# Designing a minibinder for the reductase component of 4-hydroxyphenylacetate 3-monooxygenase

Target, from Pseudomonadota: MSARSALALAVEPSEQALAEDFKRAMRRLTSTVSIIATGVDGTRSGMVATAVSSLCTEPPSLLICINRTASLYQPLLANQRFSVNLLDATQSRLVGIFAGQLKGSARFEHGQWESADDLPYLSDAQATLFCSVDARLSYATHEVIVGRVEKSRVNERISPLLWQDGKPAQSCELIH

Starting binder, 68 residues: MTIRERLIARLRALGFSDEQAEEIVDLVMALTDENAEAAEDELWWFFFNSDDPDQRLRELRERRRRRR

In silico complex, binder last:
């Protein structure tokens, strides 16, 4: 029996019920869908993510949360730089590509990927934040990474790809 | 449309291949006893909460193998 299987068998029923309630509650937290990307020695890596948050403005900083077993994790640490690419509502097909339909650098054959100082970015995204790793915290299976924002790009048209209630969505302004 | 068909169509619209969409949905539906809301919750966590998609797929396959 694998260590992961043994751990799963040890989970208490009340902890399982809470985990399910947590998942349901998190459906209410609508998020912009992003792709986090980096590159090492000409090899590009990227993954779909919604665990992205602004942190502070002085210095301009954000945080991301990455599972330490994700294929992006080691290249990101090796480079110490990454881009956060907030997707446009028309870019929903990249979700499947970067969520596992393809692997590795083949993912970057889809979408309008460019490079800035060997860091890949999605040129027609809603926004791109170019970051350096400034701090890290290990928690459970994940690494919380503080990114110092070095440069950004912003599309004038506002049309984010959202994940809402378990489904892809788009936004509209409130009339007031 | 059945629940299965709706979820497969969603994955295809998100860019998954037919074969991959069918495998993911069949695994998720089996793990959630055909409950549509629970299946959508599993798909949400499959894609977006900083999980490795490859590891997540391996976990889904393993969880299905362990079920009676």
């Amino acid at each position: 029996m694998s260590a992961r299987s043994a751990l799963a068998l040890a989970v208490e029923p009340s902890e399982q019920a809470l985990a399910e309630d947590f998942k349901r509650a998190m459906r209410r937290l609508t998020s912009t869908v992003s792709i986090i990307a980096t590159g090492v020695d000409g090899t590009r890596s990227g993954m779909v993510a919604t665990a992205v948050s602004s942190l502070c403005t002085e210095p301009p900083s954000l945080l991301i949360c990455i599972n330490r077993t994700a294929s992006l994790y080691q290249p990101l640490l090796a480079n110490q730089r990454f881009s956060v690419n907030l997707l446009d509502a028309t870019q929903s097909r990249l979700v499947g590509i970067f969520a596992g339909q393809l692997k590795g650098s083949a993912r970057f054959e889809h979408g309008q990927w460019e490079s800035a100082d060997d860091l890949p970015y999605l040129s027609d995204a809603q926004a791109t934040l170019f970051c350096s790793v400034d701090a890290r915290l290990s928690y459970a299976t994940h690494e919380v990474i503080v990114g110092r924002v070095e440069k950004s790009r912003v599309n004038e048209r506002i049309s984010p790809l959202l994940w809402q209630d378990g489904k892809p969505a788009q936004s509209c302004e409130l009339i007031h | 449309m059945t629940i299965r068909e709706r979820l497969i169509a969603r994955l295809r619209a998100l860019g998954f291949s037919d074969e991959q969409a069918e495998e993911i949905v069949d695994l998720v539906m089996a793990l959630t006893d055909e409950n549509a809301e629970a299946a959508e919750d599993e798909l949400w966590w499959f894609f977006f909460n900083s999980d490795d998609p490859d590891q997540r797929l391996r976990e889904l396959r393993e969880r299905r193998r362990r079920r009676r």

The site includes target K23 and R27 on one helix, S92 to Q101 along another helix and its loop, and the strand residues W163, K167 and P168. All structures here are computed models, and all outcomes are predictions rather than measurements.

Each mutant is built on and compared with the reference, the best design so far. Residues are the binder's unless marked as the target's.

## Mutant 1: Q20L/W44T/S50Y

Q20 in helix 2 contacts target Q101 and hydrogen-bonds to the target G100 backbone. W44 in helix 3 rests on target W163, and loop residue S50 grazes target M47. What does replacing all three do?

Result: Predicted affinity is much higher, and this becomes the reference. L20 still touches target Q101, to which S17 now hydrogen-bonds. T44 adds a hydrogen bond to target W163, while Y50 makes only glancing contact. The new polar bonds may help, but no substitution can be credited individually.

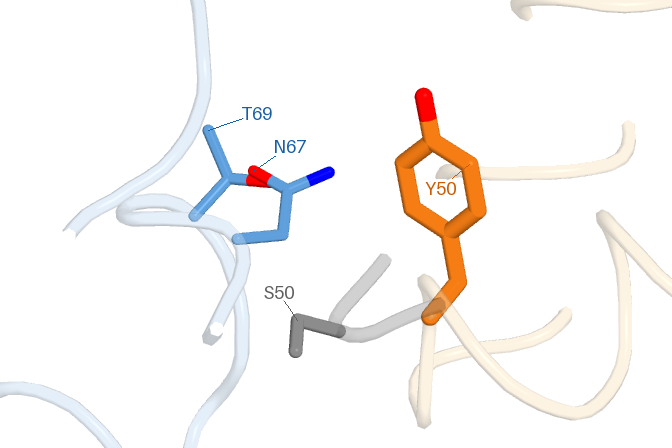
S50Y near target N67 and T69, with the old binder overlaid on the new pose (old side chain gray, new orange, target blue). Here and below, any dashes link polar atoms that lie close in one sampled model; some don't hold up in repeat predictions, and the text doesn't count them.

## Mutant 2: F47L/N49E

In helix 3, F47 lies against target W163 and N49 brushes target N67 and H142. How do leucine and glutamate compare?

Result: The pair outperforms the reference in silico and is carried forward. L47 keeps the tryptophan contact and E49 settles against target H142, perhaps through its longer reach. E37 also gains a salt bridge to target R27, and D51 a contact with target A70.

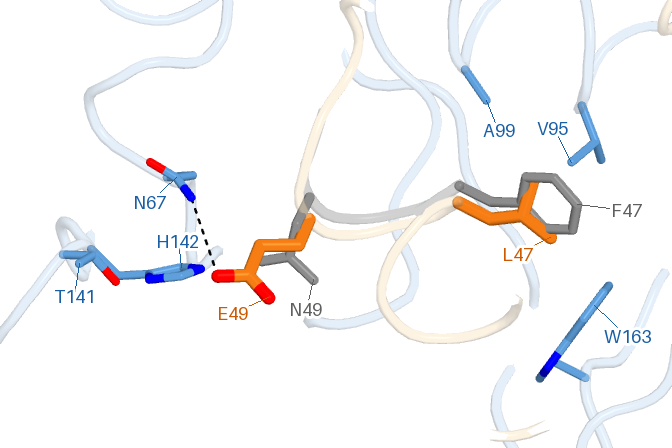
F47L and N49E with target N67, V95, A99, H142 and W163.

## Mutant 3: E40Q/P53G/R66Q

E40 in helix 3 forms salt bridges with target R27 and K167. In helix 4, P53 touches target G100 and R66 has no stable partner. What follows from changing them together?

Result: A weaker binder is expected. Q40 trades the bridges for a hydrogen bond to the target D165 backbone, and G53 scarcely reaches the target. Either change could matter, as could glycine's tendency to loosen a helix.

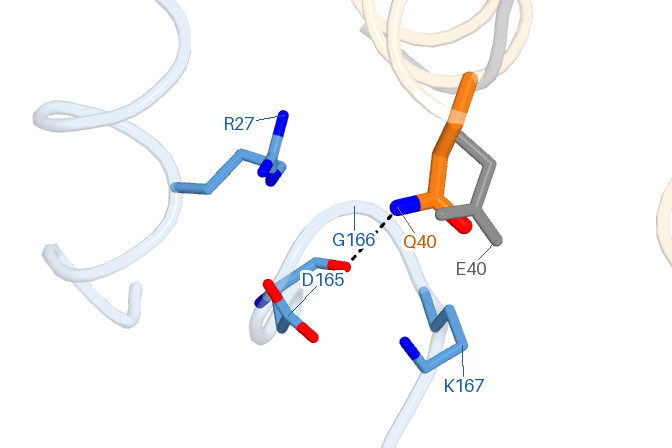
E40Q with target R27, D165, G166 and K167.

## Mutant 4: D51E/D52E/R65K

Loop residue D51 touches target M47 and A70, hydrogen-bonds to target S71 and pairs with target R107. D52 pairs with target K103, while R65 in helix 4 has no lasting contact. What if all three change but keep their charges?

Result: This mutant underperforms in silico. E51 loses its network, and E52 takes over much of it while leaving target K103. The loop seems to suit the shorter aspartates.

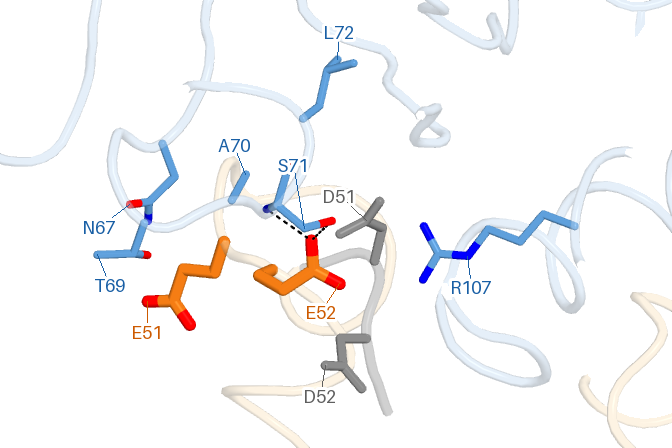
D51E and D52E near target A70, S71 and R107, with the old binder overlaid on the new pose.

## Mutant 5: L14F/L20D

L14 in helix 1 nestles among target S92, V95, W163 and P168, its backbone bonded to target G96. L20 leans on target Q101. What do a ring and an acid do here?

Result: Predicted affinity is far lower, and the model finds no reliable binding arrangement. Crowding at 14 or an unpaired charge at 20 is possible, but there are no dependable contacts to judge by.

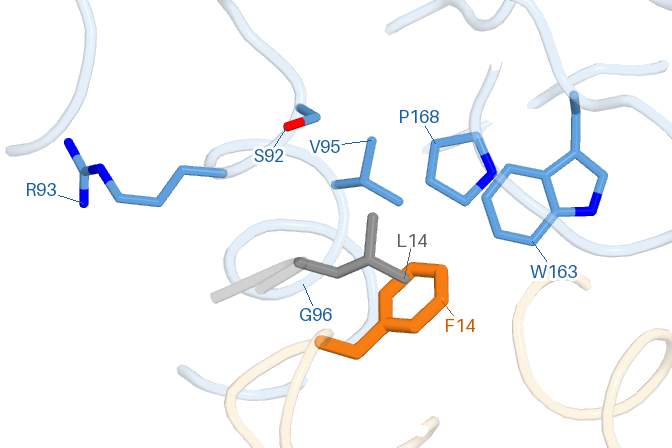
L14F with target S92, V95, G96, W163 and P168.

## Mutant 6: E40K/L47I

E40 bridges target R27 and K167, and L47 touches target W163. What comes of reversing the charge and branching the side chain differently?

Result: Predicted affinity is about the same, and the reference stays. I47 retains its contact. K40 sits near the like-charged target R27 but forms a salt bridge with target D165, which may offset the lost pairings.

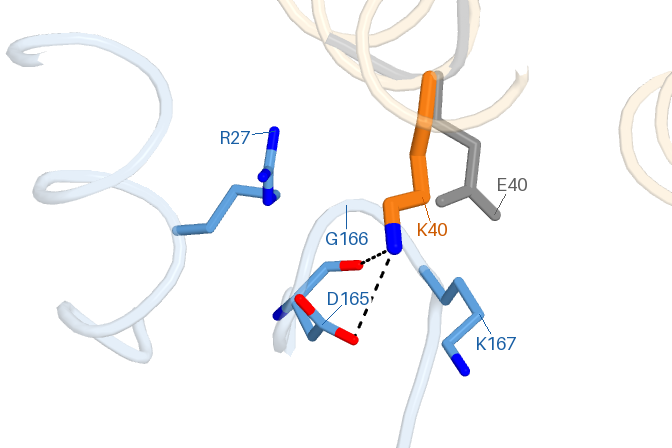
E40K with target R27, D165, G166 and K167.

## Mutant 7: L14A

L14 fills the patch formed by target S92, V95, W163 and P168. How does alanine fare there?

Result: It is expected to be a weaker binder. A14 keeps the backbone bond to target G96 but packs only against target V95. A methyl group probably buries too little of this largely nonpolar surface.

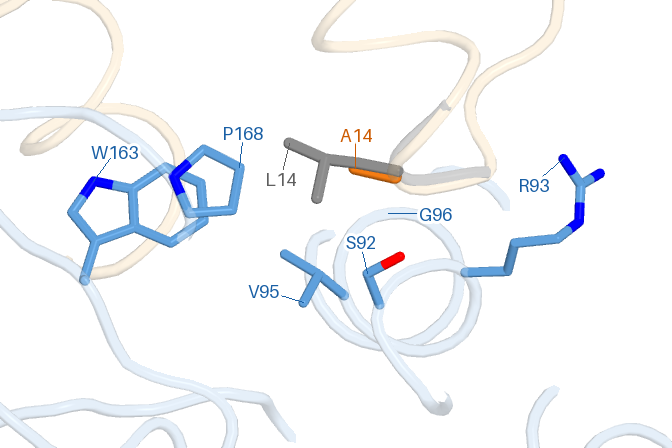
L14A with target S92, V95, G96, W163 and P168.

## Mutant 8: R10V/F16W

R10 in helix 1 lies along target K167 and P168, and loop residue F16 covers target G96 and Q101. What happens when one shrinks and the other grows?

Result: The pair underperforms in silico. V10 reaches only target P168. W16 spreads onto target A99 and G100, while L20 loses target Q101. The larger ring may displace its neighbor, or the shorter side chain at 10 may be the cost.

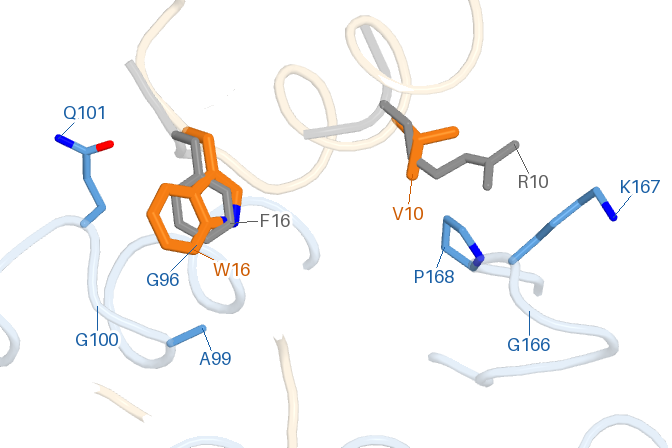
R10V and F16W with target G96, A99, G100, Q101, K167 and P168.

## Mutant 9: A38L

A38 in helix 3 has no persistent contact with the target. Does a larger nonpolar side chain matter here?

Result: A stronger binder is expected, and A38L joins the reference. L38 reaches target E20, probably burying the nonpolar part of that side chain, although E37 stops packing against target R27.

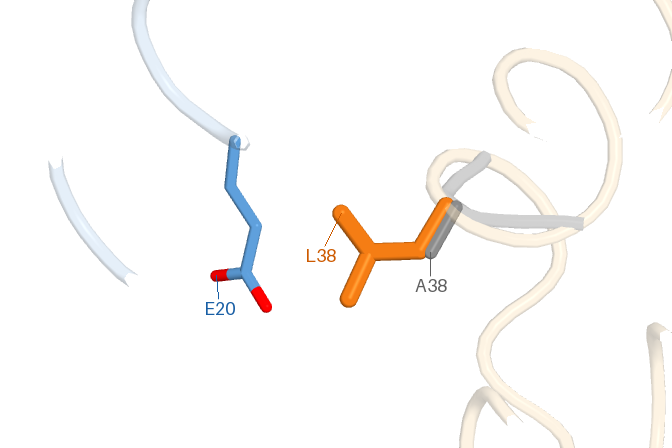
A38L with target E20.

## Mutant 10: V28I/E40D

V28 in helix 2 makes no regular target contact, while E40 spans target R27 and K167. What if the first gains a carbon and the second loses one?

Result: Predicted affinity drops sharply. D40 pairs with target R27 alone, apparently too short to serve both partners. I28 still has no target partner, so the contacts leave its share unexplained.

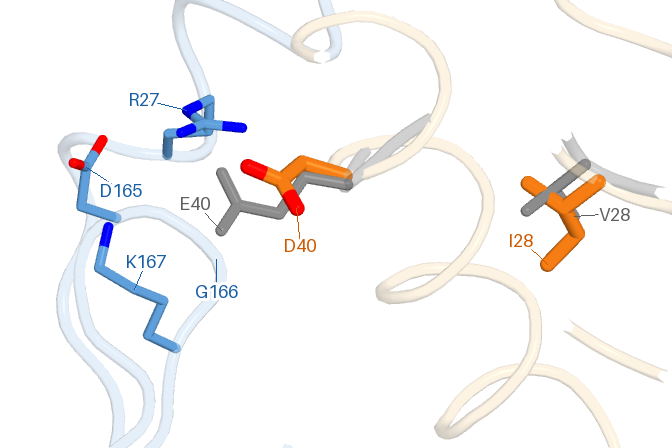
V28I and E40D, with target R27, D165, G166 and K167.

## Mutant 11: R10Q/E40D/T44A

In the current reference, R10 hydrogen-bonds to the target G166 backbone and lies along target K167 and P168. E40 holds its salt bridges, and T44 hydrogen-bonds to target W163. What does shortening all three do?

Result: A much weaker binder is expected. Q10 keeps only target P168, D40 hardly meets target R27, and A44 touches target W163 without a hydroxyl to bond with. These neighboring polar losses probably add up.

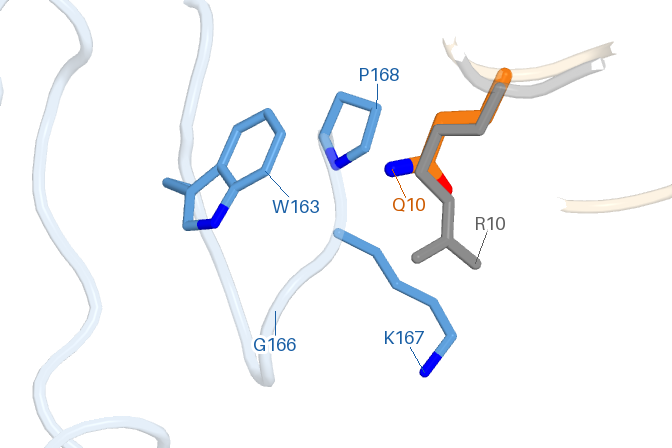
R10Q with target W163, G166, K167 and P168.

## Mutant 12: L14F/W45H

L14 occupies its patch beside target V95 and W163, and W45 in helix 3 lies across target F22, K23 and M26. How do phenylalanine and histidine compare?

Result: Predicted affinity is lower. F14 keeps leucine's contacts, whereas the smaller, more polar H45 loses hold of the target, making it the likelier cause. That F14 fits here also casts suspicion on L20D in mutant 5, though neither case isolates a substitution.

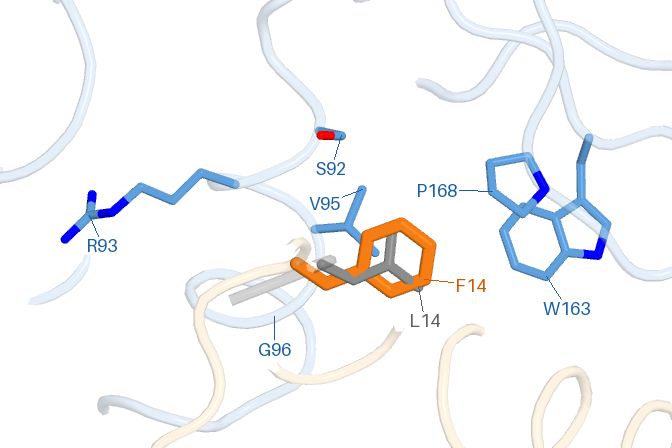
L14F with target S92, V95, G96, W163 and P168.

## Mutant 13: E40D

E40 links target R27 and K167. What does aspartate do on its own?

Result: It underperforms in silico. D40 bridges only to target K167. Since the charge is unchanged and the long lysine was tolerated in mutant 6, reach appears to matter here.

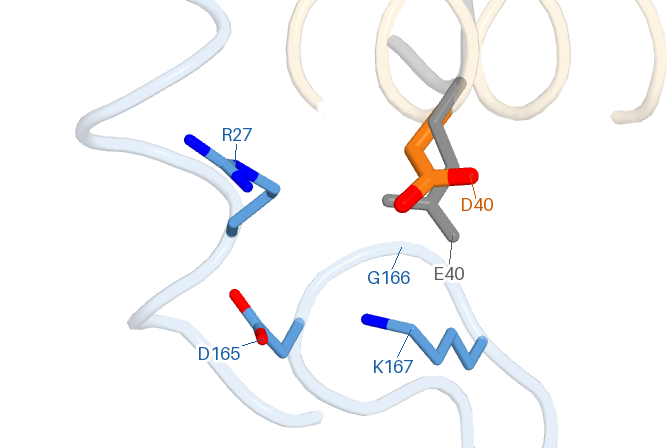
E40D with target R27, D165, G166 and K167.

## Mutant 14: D41A

D41 in helix 3 touches target K23 and pairs with target R27. What is the effect of removing its carboxylate?

Result: Expected binding is weaker. A41 still touches target K23 but cannot form the salt bridge, suggesting that this basic patch rewards an acid at 41.

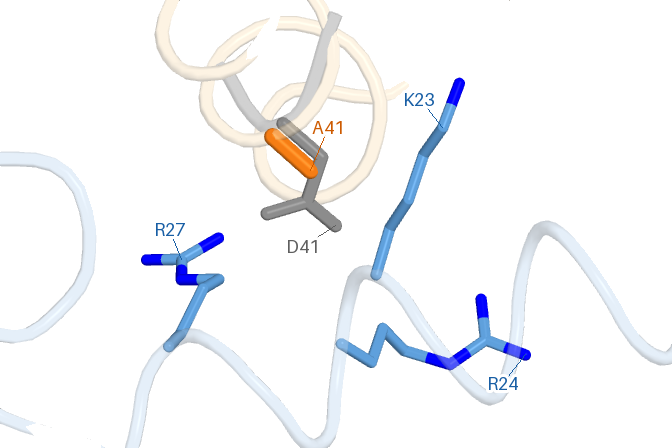
D41A with target K23, R24 and R27.

## Mutant 15: I3V/E40D/T44A

I3 in helix 1 has no consistent target contact, E40 pairs with target R27 and K167, and T44 bonds to target W163. What happens when each is trimmed?

Result: Predicted affinity is lower. V3 remains uninvolved, D40 holds only target R27, and A44 shifts to target G166. R10 loses its hydrogen bond and sits near the positive target R27 and K167. E40D alone is already unfavorable, so the cost of T44A is uncertain.

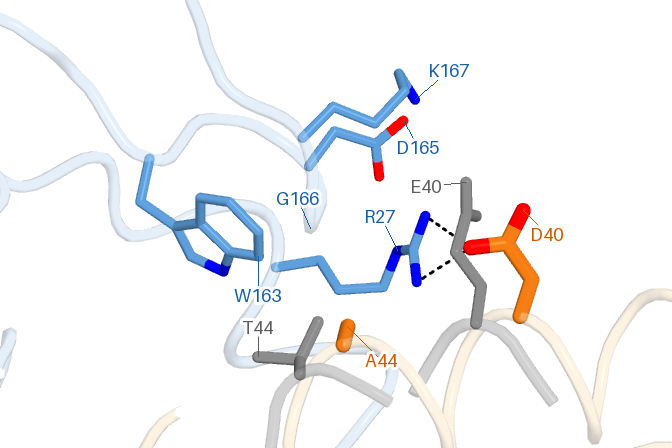
E40D and T44A with target R27, W163, D165, G166 and K167.

## The best design

Mutant 9 is best overall, carrying Q20L/A38L/W44T/F47L/N49E/S50Y. Its modeled interface is confident, and its predicted affinity is far higher than the starting binder's.

Final sequence: MTIRERLIARLRALGFSDELAEEIVDLVMALTDENAELAEDELTWFLFEYDDPDQRLRELRERRRRRR

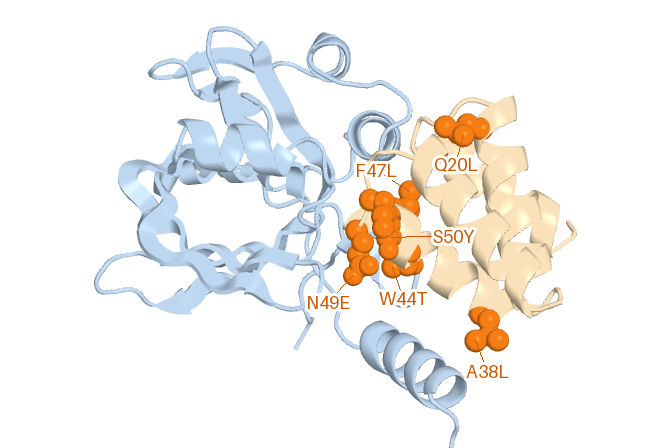
The final complex, with the target pale blue, the binder pale orange and side chains that differ from the start as orange spheres.

## What this target wants

The predictions favor nonpolar bulk at L14, against target V95, W163 and P168, and at L38, beside target E20. W45 covers target F22 and M26, while L47 and F48 meet target W163.

They also favor acids of suitable length facing the target's basic residues: E40 between R27 and K167, D41 at R27, D51 at R107 and D52 at K103. A long R10, nonpolar L20, hydrogen-bonding T44 and E49 against target H142 belong to the preferred design, though they were varied only in combinations.

The clearest substitutions to avoid are L14A, E40D and D41A, each of which lowers predicted affinity alone. With less certainty, the predictions also disfavor shortening R10, enlarging F16, putting an acid at 20, shrinking W45, lengthening the loop aspartates and placing glycine at 53.